A small helical protein that binds another protein must repay the cost of stripping water from both surfaces. The site considered here, on a resolvase from Acinetobacter bereziniae, posed that problem with a mixture of aromatic and aliphatic side chains, charged groups and exposed loop backbone. The structures and outcomes described below were all computed, and remain plausible predictions that no measurement has checked.

The target, possibly a single domain of the resolvase, had the sequence: MRAYAYFRTEEVSKEDFNYADYLKKYGYEIPKNRFIFEQVKVGTPLNFRQNLIILINYTLESGDLLIIDGIDSLGSDFKEIYSIVSVIFKKGIRLVCLEFSKKEIKGDIAKYIKFATL

The starting binder, a three-helix protein of 72 residues, had the sequence: SDEAAERFRREFREIMRSAPPGSEEEREAEFEEIKRILRRAIREAGDEIDESMLDFLTSYHASVAREYRRAQ

Co-folded model of the target and the binder:
């Protein structure tokens, strides 16, 4: 089982955030070549997040773990987030979001679409 | 079940329109309030819920509130 981390950032700045220490704080030690970065604004539509698309569709395999820091890493609105989470789960990829919990995200997201606001 | 979802959306809109939280404590309180009304609505609709999916949906709505306030 492999683990990858995906980080969305808006800045090219060399003010280095130590992503390895950040992940280690939550109990994750992964090789730096499995840190995937995307330099886009938070509102950028999913189809412009090429590194995420490549990661989900081609790099990750069933049983692999994807670590993200916040839900907005996966898309710009609920439809996009729902669609990519659905693909992640269909492919057997495990998902953890660090913003609010270290718990693996599980369950049937389709049951909850009616509670999505917008 | 549509009634429960509509009640949740109405309550969430009130949270979304309130002043943004000014401290970490206020942010956590807002998260827990969104989580509480969402959990209640899902239960009223007759659904079982995984706590991680509840956290996911709560996080989504907290993000919606932040974006709404930023656009004001």
């Amino acid at each position: 089982m492999r683990a990858y981390a995906y980080f969305r950032t808006e800045e090219v700045s060399k003010e280095d955030f130590n992503y390895a220490d950040y992940l280690k704080k939550y109990g994750y030690e992964i090789p730096k070549n499995r840190f995937i970065f995307e330099q886009v604004k938070v509102g950028t539509p999913l189809n412009f997040r090429q590194n995420l698309i490549i990661l989900i569709n081609y790099t990750l395999e069933s049983g692999d773990l994807l670590i993200i820091d916040g839900i907005d890493s996966l898309g710009s609105d609920f439809k996009e987030i729902y669609s990519i989470v659905s693909v992640i789960f269909k492919k057997g990829i495990r998902l953890v979001c660090l913003e609010f919990s270290k718990k693996e995200i599980k369950g049937d997201i389709a049951k909850y679409i009616k509670f999505a606001t917008l | 079940s549509d009634e429960a979802a509509e009640r949740f959306r109405r309550e969430f809109r009130e949270i979304m329109r309130s002043a943004p939280p000014g401290s970490e404590e206020e942010r956590e309180a807002e998260f827990e309030e969104i989580k509480r009304i969402l959990r209640r609505a899902i239960r009223e609709a007759g659904d079982e819920i995984d706590e991680s999916m509840l956290d996911f949906l709560t996080s989504y709505h907290a993000s919606v509130a932040r974006e709404y306030r930023r656009a004001q």

Each variant was made from the running best, initially the starting binder, and compared with it. Mutations always refer to the binder.

F56Y added a hydroxyl to a helix 3 ring that lay among target I71, I81, V85, I105 and I109. Introducing it was predicted to lower binding, and it was dropped. No reliable pose emerged, but these hydrocarbon side chains probably offered a buried hydroxyl nothing in exchange for its water.

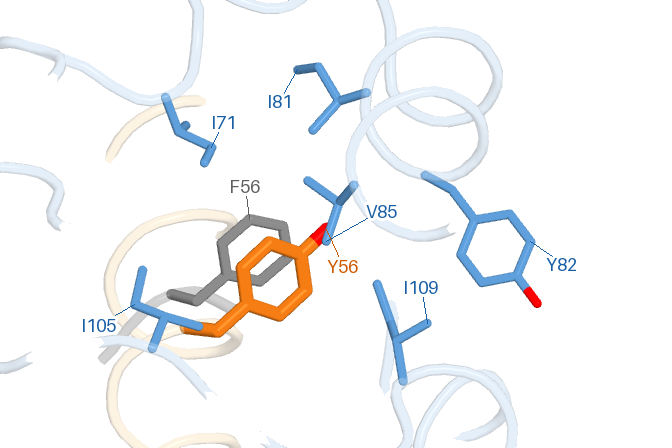
F56Y beside target I71, I81, Y82, V85, I105 and I109, with the old side chain gray, the new one orange and target residues blue. Each close-up shows one of several predicted models, with close polar atoms joined by dashes; the description keeps to bonds found in a majority of the models.

S52Y and H61V were made together in helix 3. Binder S52 had touched target I105 and hydrogen-bonded to the K106 backbone, while binder H61 had bonded to the target's F115 backbone and to T117. The pair was a predicted setback for binding, with no dependable pose. Crowding by tyrosine or loss of the histidine's bonds could each have been responsible.

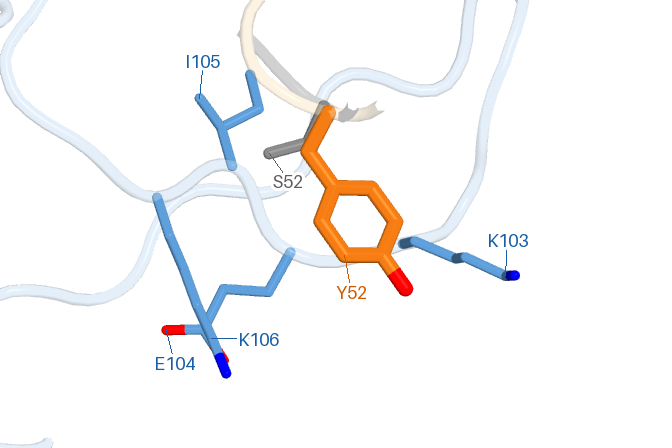
S52Y beside target K103, E104, I105 and K106.

F12L replaced a helix 1 ring that rested on target T117. The modelled grip of this variant loosened. Its placement was uncertain, although the shorter leucine may have covered the target loop less well.

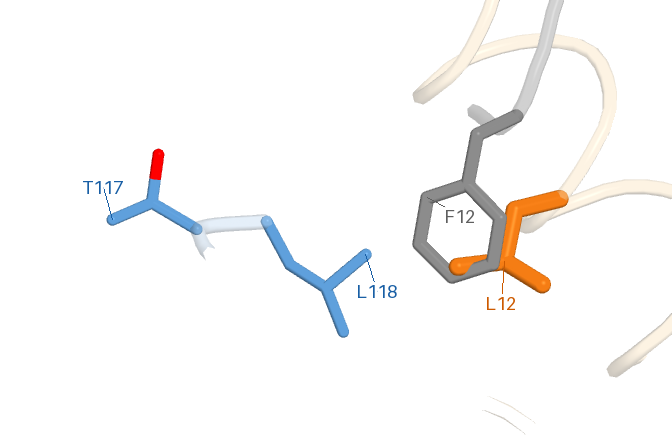
F12L beside target T117 and L118.

I42F enlarged a helix 2 residue lying against target Y112 and F115. What it did, in the prediction, was reduce binding. The complex could not be placed with confidence; perhaps a rigid ring fitted poorly in the space that isoleucine had filled.

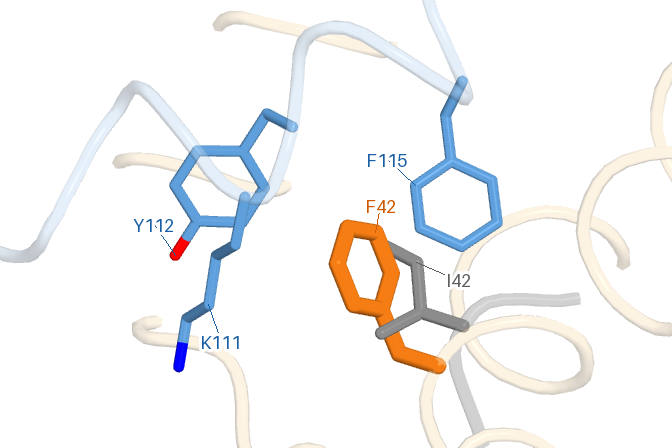
I42F beside target K111, Y112 and F115.

V64N put an amide in helix 3, where valine had only grazed target T117. Introducing it was expected to lower binding, and the pose was unresolved. So marginal a contact hardly explained the result, though asparagine's poor fit to helices may have contributed.

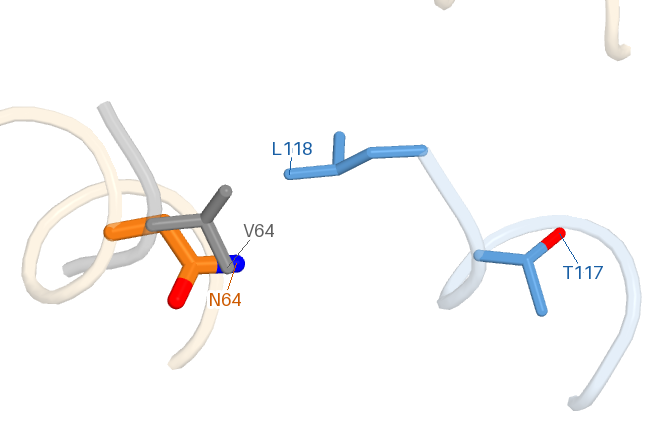
V64N beside target T117 and L118.

I42A cut the side chain that met target Y112 and F115 down to a methyl group. In this binder it was a computed setback, again without a trustworthy pose. Since both a larger and a smaller residue had fared worse, these target rings seemed to favor a partner of about isoleucine's size and shape.

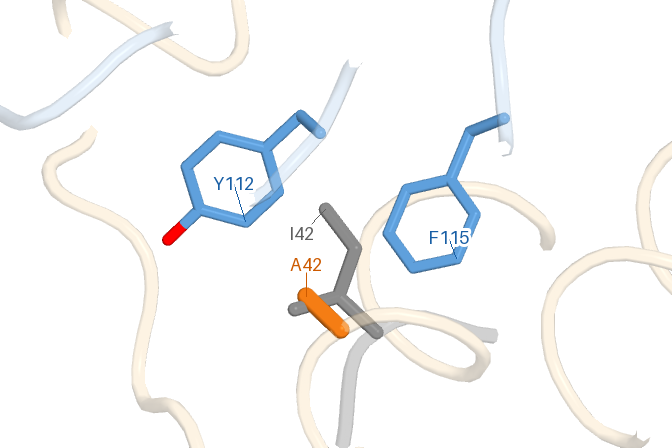
I42A beside target Y112 and F115.

I49Y altered the loop before helix 3, where isoleucine had just brushed target Y112. The predicted grip neither tightened nor loosened appreciably, and the starting binder remained the running best. Tyrosine did settle against Y112, but the added contact apparently brought little net benefit.

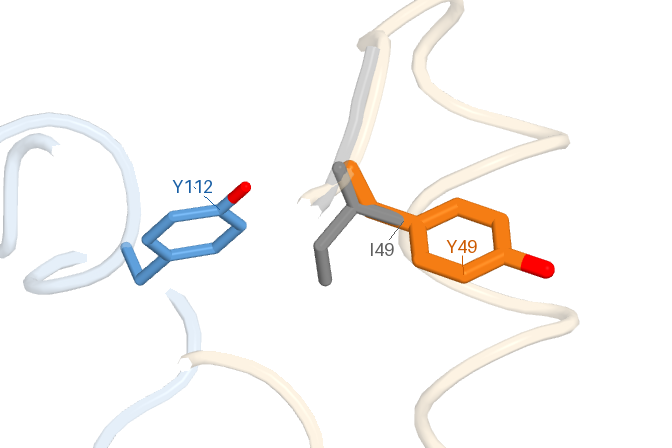
I49Y beside target Y112.

S59A removed a hydroxyl from a helix 3 residue touching target F100. Its effect was to boost predicted binding, and the variant became the running best. Alanine met both I71 and F100 of the target, and binder F56 now reached target L74. A methyl group probably suited these nonpolar surroundings better, while also favoring the helix.

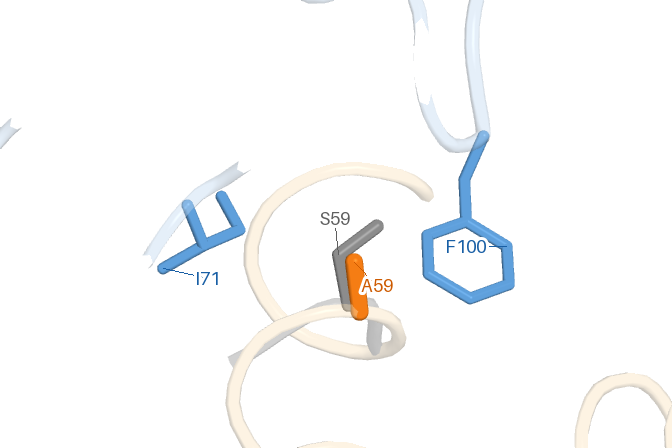
S59A beside target I71 and F100.

A5P changed a residue near the start of helix 1 that lay on target K114 and F115. Introducing it was predicted to raise binding, and it was carried forward. Proline kept the same partners, so no new contact explained the gain. Its ring, often tolerated in a helix's first turn, may have stiffened this end or fitted the surface more closely.

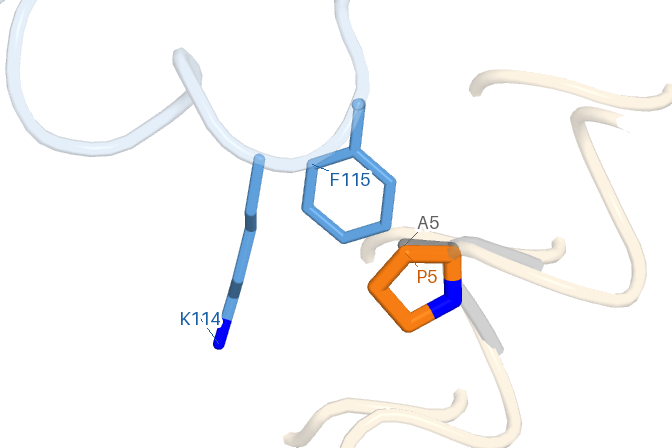
A5P beside target K114 and F115.

H61Y exchanged the imidazole that lay on target A116 and T117 and hydrogen-bonded to F115 and T117. Introduced into the running best, it was a large setback for computed binding. Tyrosine kept the bond to the F115 backbone and touched target L118, but lost the bonds to T117; binder F12 and Y60 also lost interactions with that threonine. Histidine's compact ring and nitrogens probably matched this loop in a way that a phenol could not.

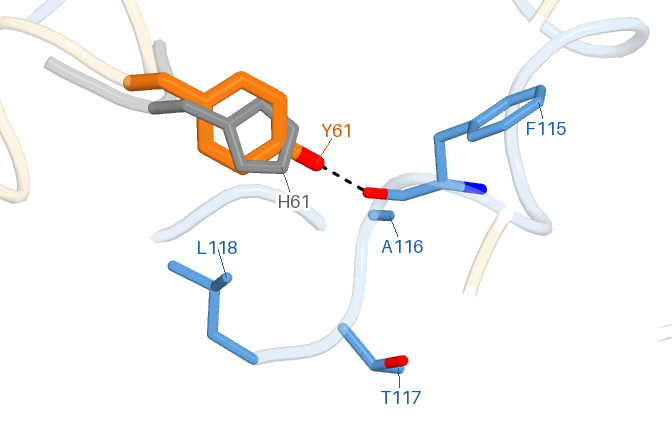
H61Y beside target F115, A116, T117 and L118.

P5L replaced the proline resting on target K114 and F115. The modelled grip loosened greatly. Leucine touched the same residues, yet binder F12 left target T117, binder Y60 lost its bond to the T117 backbone, and binder F56 left target L74. A side chain bulkier than alanine or proline may have nudged the whole binder out of register.

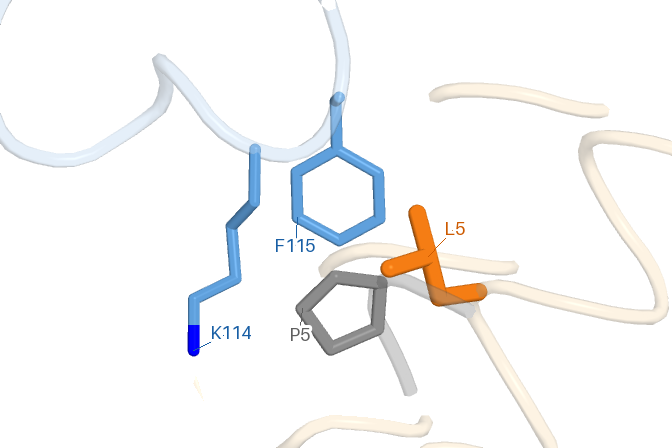
P5L beside target K114 and F115.

L38Q placed an amide in helix 2, where leucine had pressed against target F115. What it did was reduce predicted binding. Glutamine scarcely reached the ring, and binder H61 lost its bond to the F115 backbone. Nonpolar packing around this phenylalanine may therefore have helped align the neighboring hydrogen bonds.

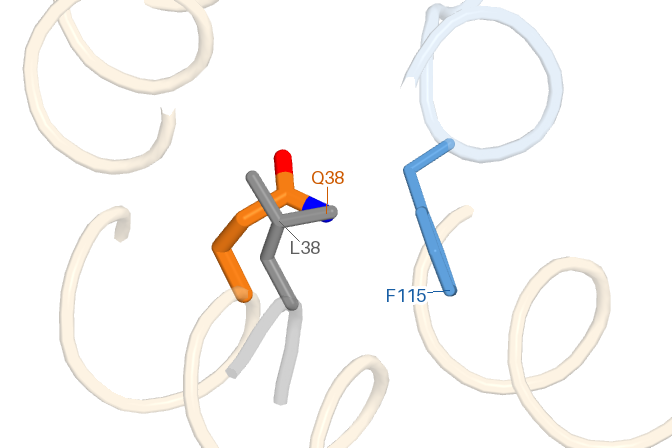
L38Q beside target F115.

I42F was then combined with Y60M. Binder I42 had contacted target Y112 and F115, while Y60, in helix 3, had lain on target F78 and T117 and bonded to the T117 backbone. Introducing both was predicted to lower binding sharply. The phenylalanine retained isoleucine's partners and the methionine reached target I71, F78, I81 and Y82, but neither binder M60 nor H61 bonded to the T117 backbone. Those losses may have outweighed the new packing, although I42F had already been unfavorable alone and the share due to Y60M was unknown.

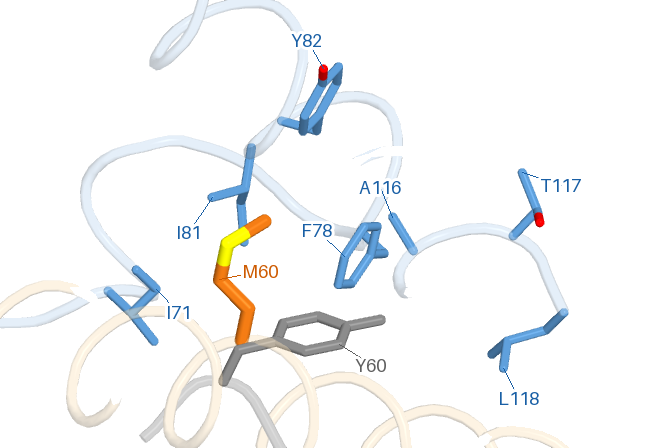
Y60M beside target I71, F78, I81, Y82 and A116 to L118.

S52N enlarged the serine that, in the running best, bonded to the backbone of target E104 and K106. It was a severe setback for predicted binding. Asparagine touched target K103 to I105 and kept the E104 bond, but not that to K106, and binder H61 lost its packing against target A116 and T117. As the earlier variant containing S52Y also suggested, a small hydroxyl probably fitted this loop best.

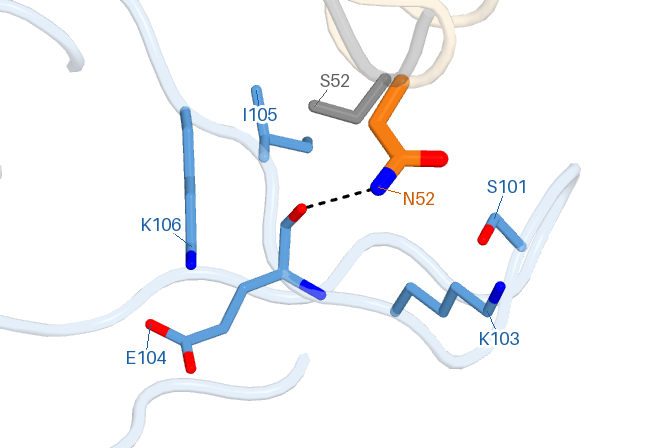
S52N beside target S101 and K103 to K106.

A62R added a long cationic side chain at a helix 3 position with no persistent target contact. The computed grip tightened, making this variant the running best. Arginine found no steady partner either, but the pose shifted: binder A4, R9 and F12 gained contacts with target F115, L118 and A116, respectively, while binder P5 and R9 lost interactions with target K114, and F12 left target T117. The contacts gave no direct explanation for the gain.

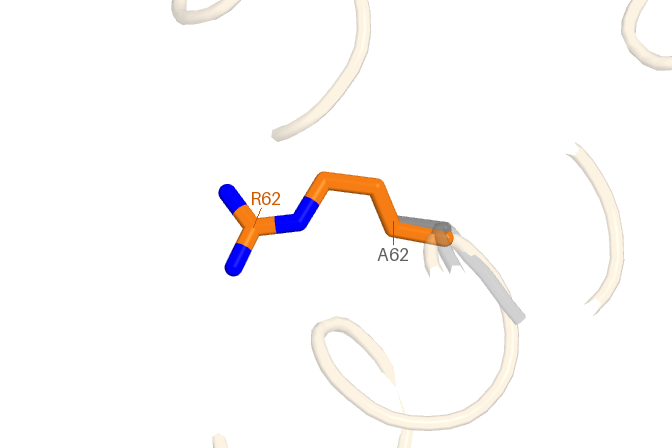
A62R, with the old binder laid onto the new pose and no target residue near enough to draw.

R17E and D47Q came together. R17, in helix 1, had no lasting contact with the target, whereas D47, in the loop after helix 2, formed a salt bridge with target K111 and both touched and hydrogen-bonded to Y112. Their joint effect was to boost predicted binding, and both were kept. Glutamine bonded to the K111 backbone instead, and binder E17 remained without a partner. The pose shifted again, undoing the contact exchanges along helix 1 that had accompanied A62R. The new backbone bond or the redistribution of charge may have helped, but neither mutation was tested alone.

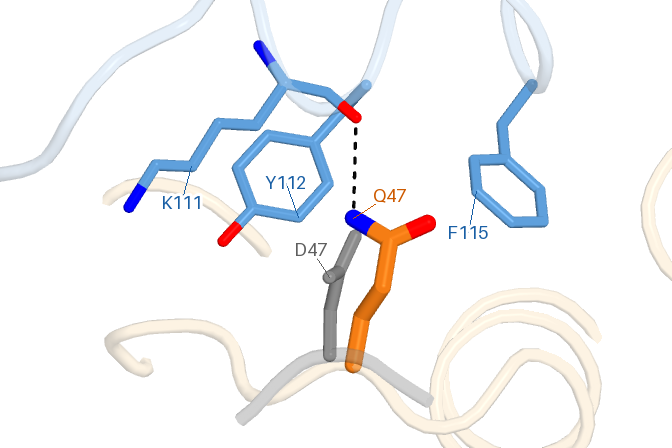
D47Q beside target K111, Y112 and F115, with the old binder laid onto the new pose.

A41M and S52E lengthened two small residues: the helix 2 alanine against target F115, and the serine that touched target I105 and bonded to the E104 and K106 backbone. Introducing them was predicted to lower binding greatly, and they were discarded. No credible pose was obtained. Either could have caused crowding, and a charged glutamate could not have donated a hydrogen bond as serine can.

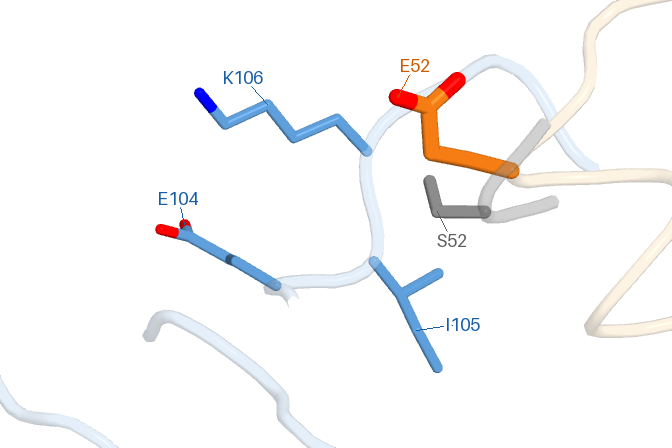
S52E beside target E104, I105 and K106.

The best design overall carried A5P, R17E, D47Q, S59A and A62R. It was predicted to bind far better than the starting binder, through a confidently modelled interface.

Its sequence was: SDEAPERFRREFREIMESAPPGSEEEREAEFEEIKRILRRAIREAGQEIDESMLDFLTAYHRSVAREYRRAQ

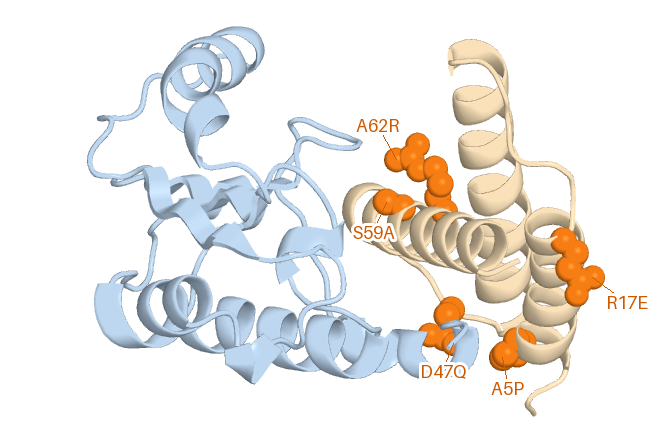
The final complex, with the target pale blue, the binder pale orange and side chains that differ from the start as orange spheres.

Taken together, the predictions favored closely fitted nonpolar side chains on two parts of the target. The surface formed by target I71, L74, I81, V85, F100, I105 and I109 was best served by phenylalanine at binder position 56 and alanine at 59, each preferred to its hydroxyl-bearing counterpart. Around target Y112 and F115, the preferred binder residues were leucine at 38, isoleucine at 42 and a compact proline at 5, with phenylalanine at 12 covering nearby target T117.

The favored polar contacts were largely to the target's backbone: serine at binder position 52 to E104 and K106, histidine at 61 to F115 and T117, and, on less direct evidence, tyrosine at 60 to T117 and glutamine at 47 to K111. In the final model, binder R62 and R66 also paired with target E99, and binder D2 with target K114, though the worth of these bridges was not isolated. The predictions argued against polar groups in the hydrophobic patches, large side chains at binder positions 5, 42 and 52, and giving up backbone hydrogen bonds in return for more packing.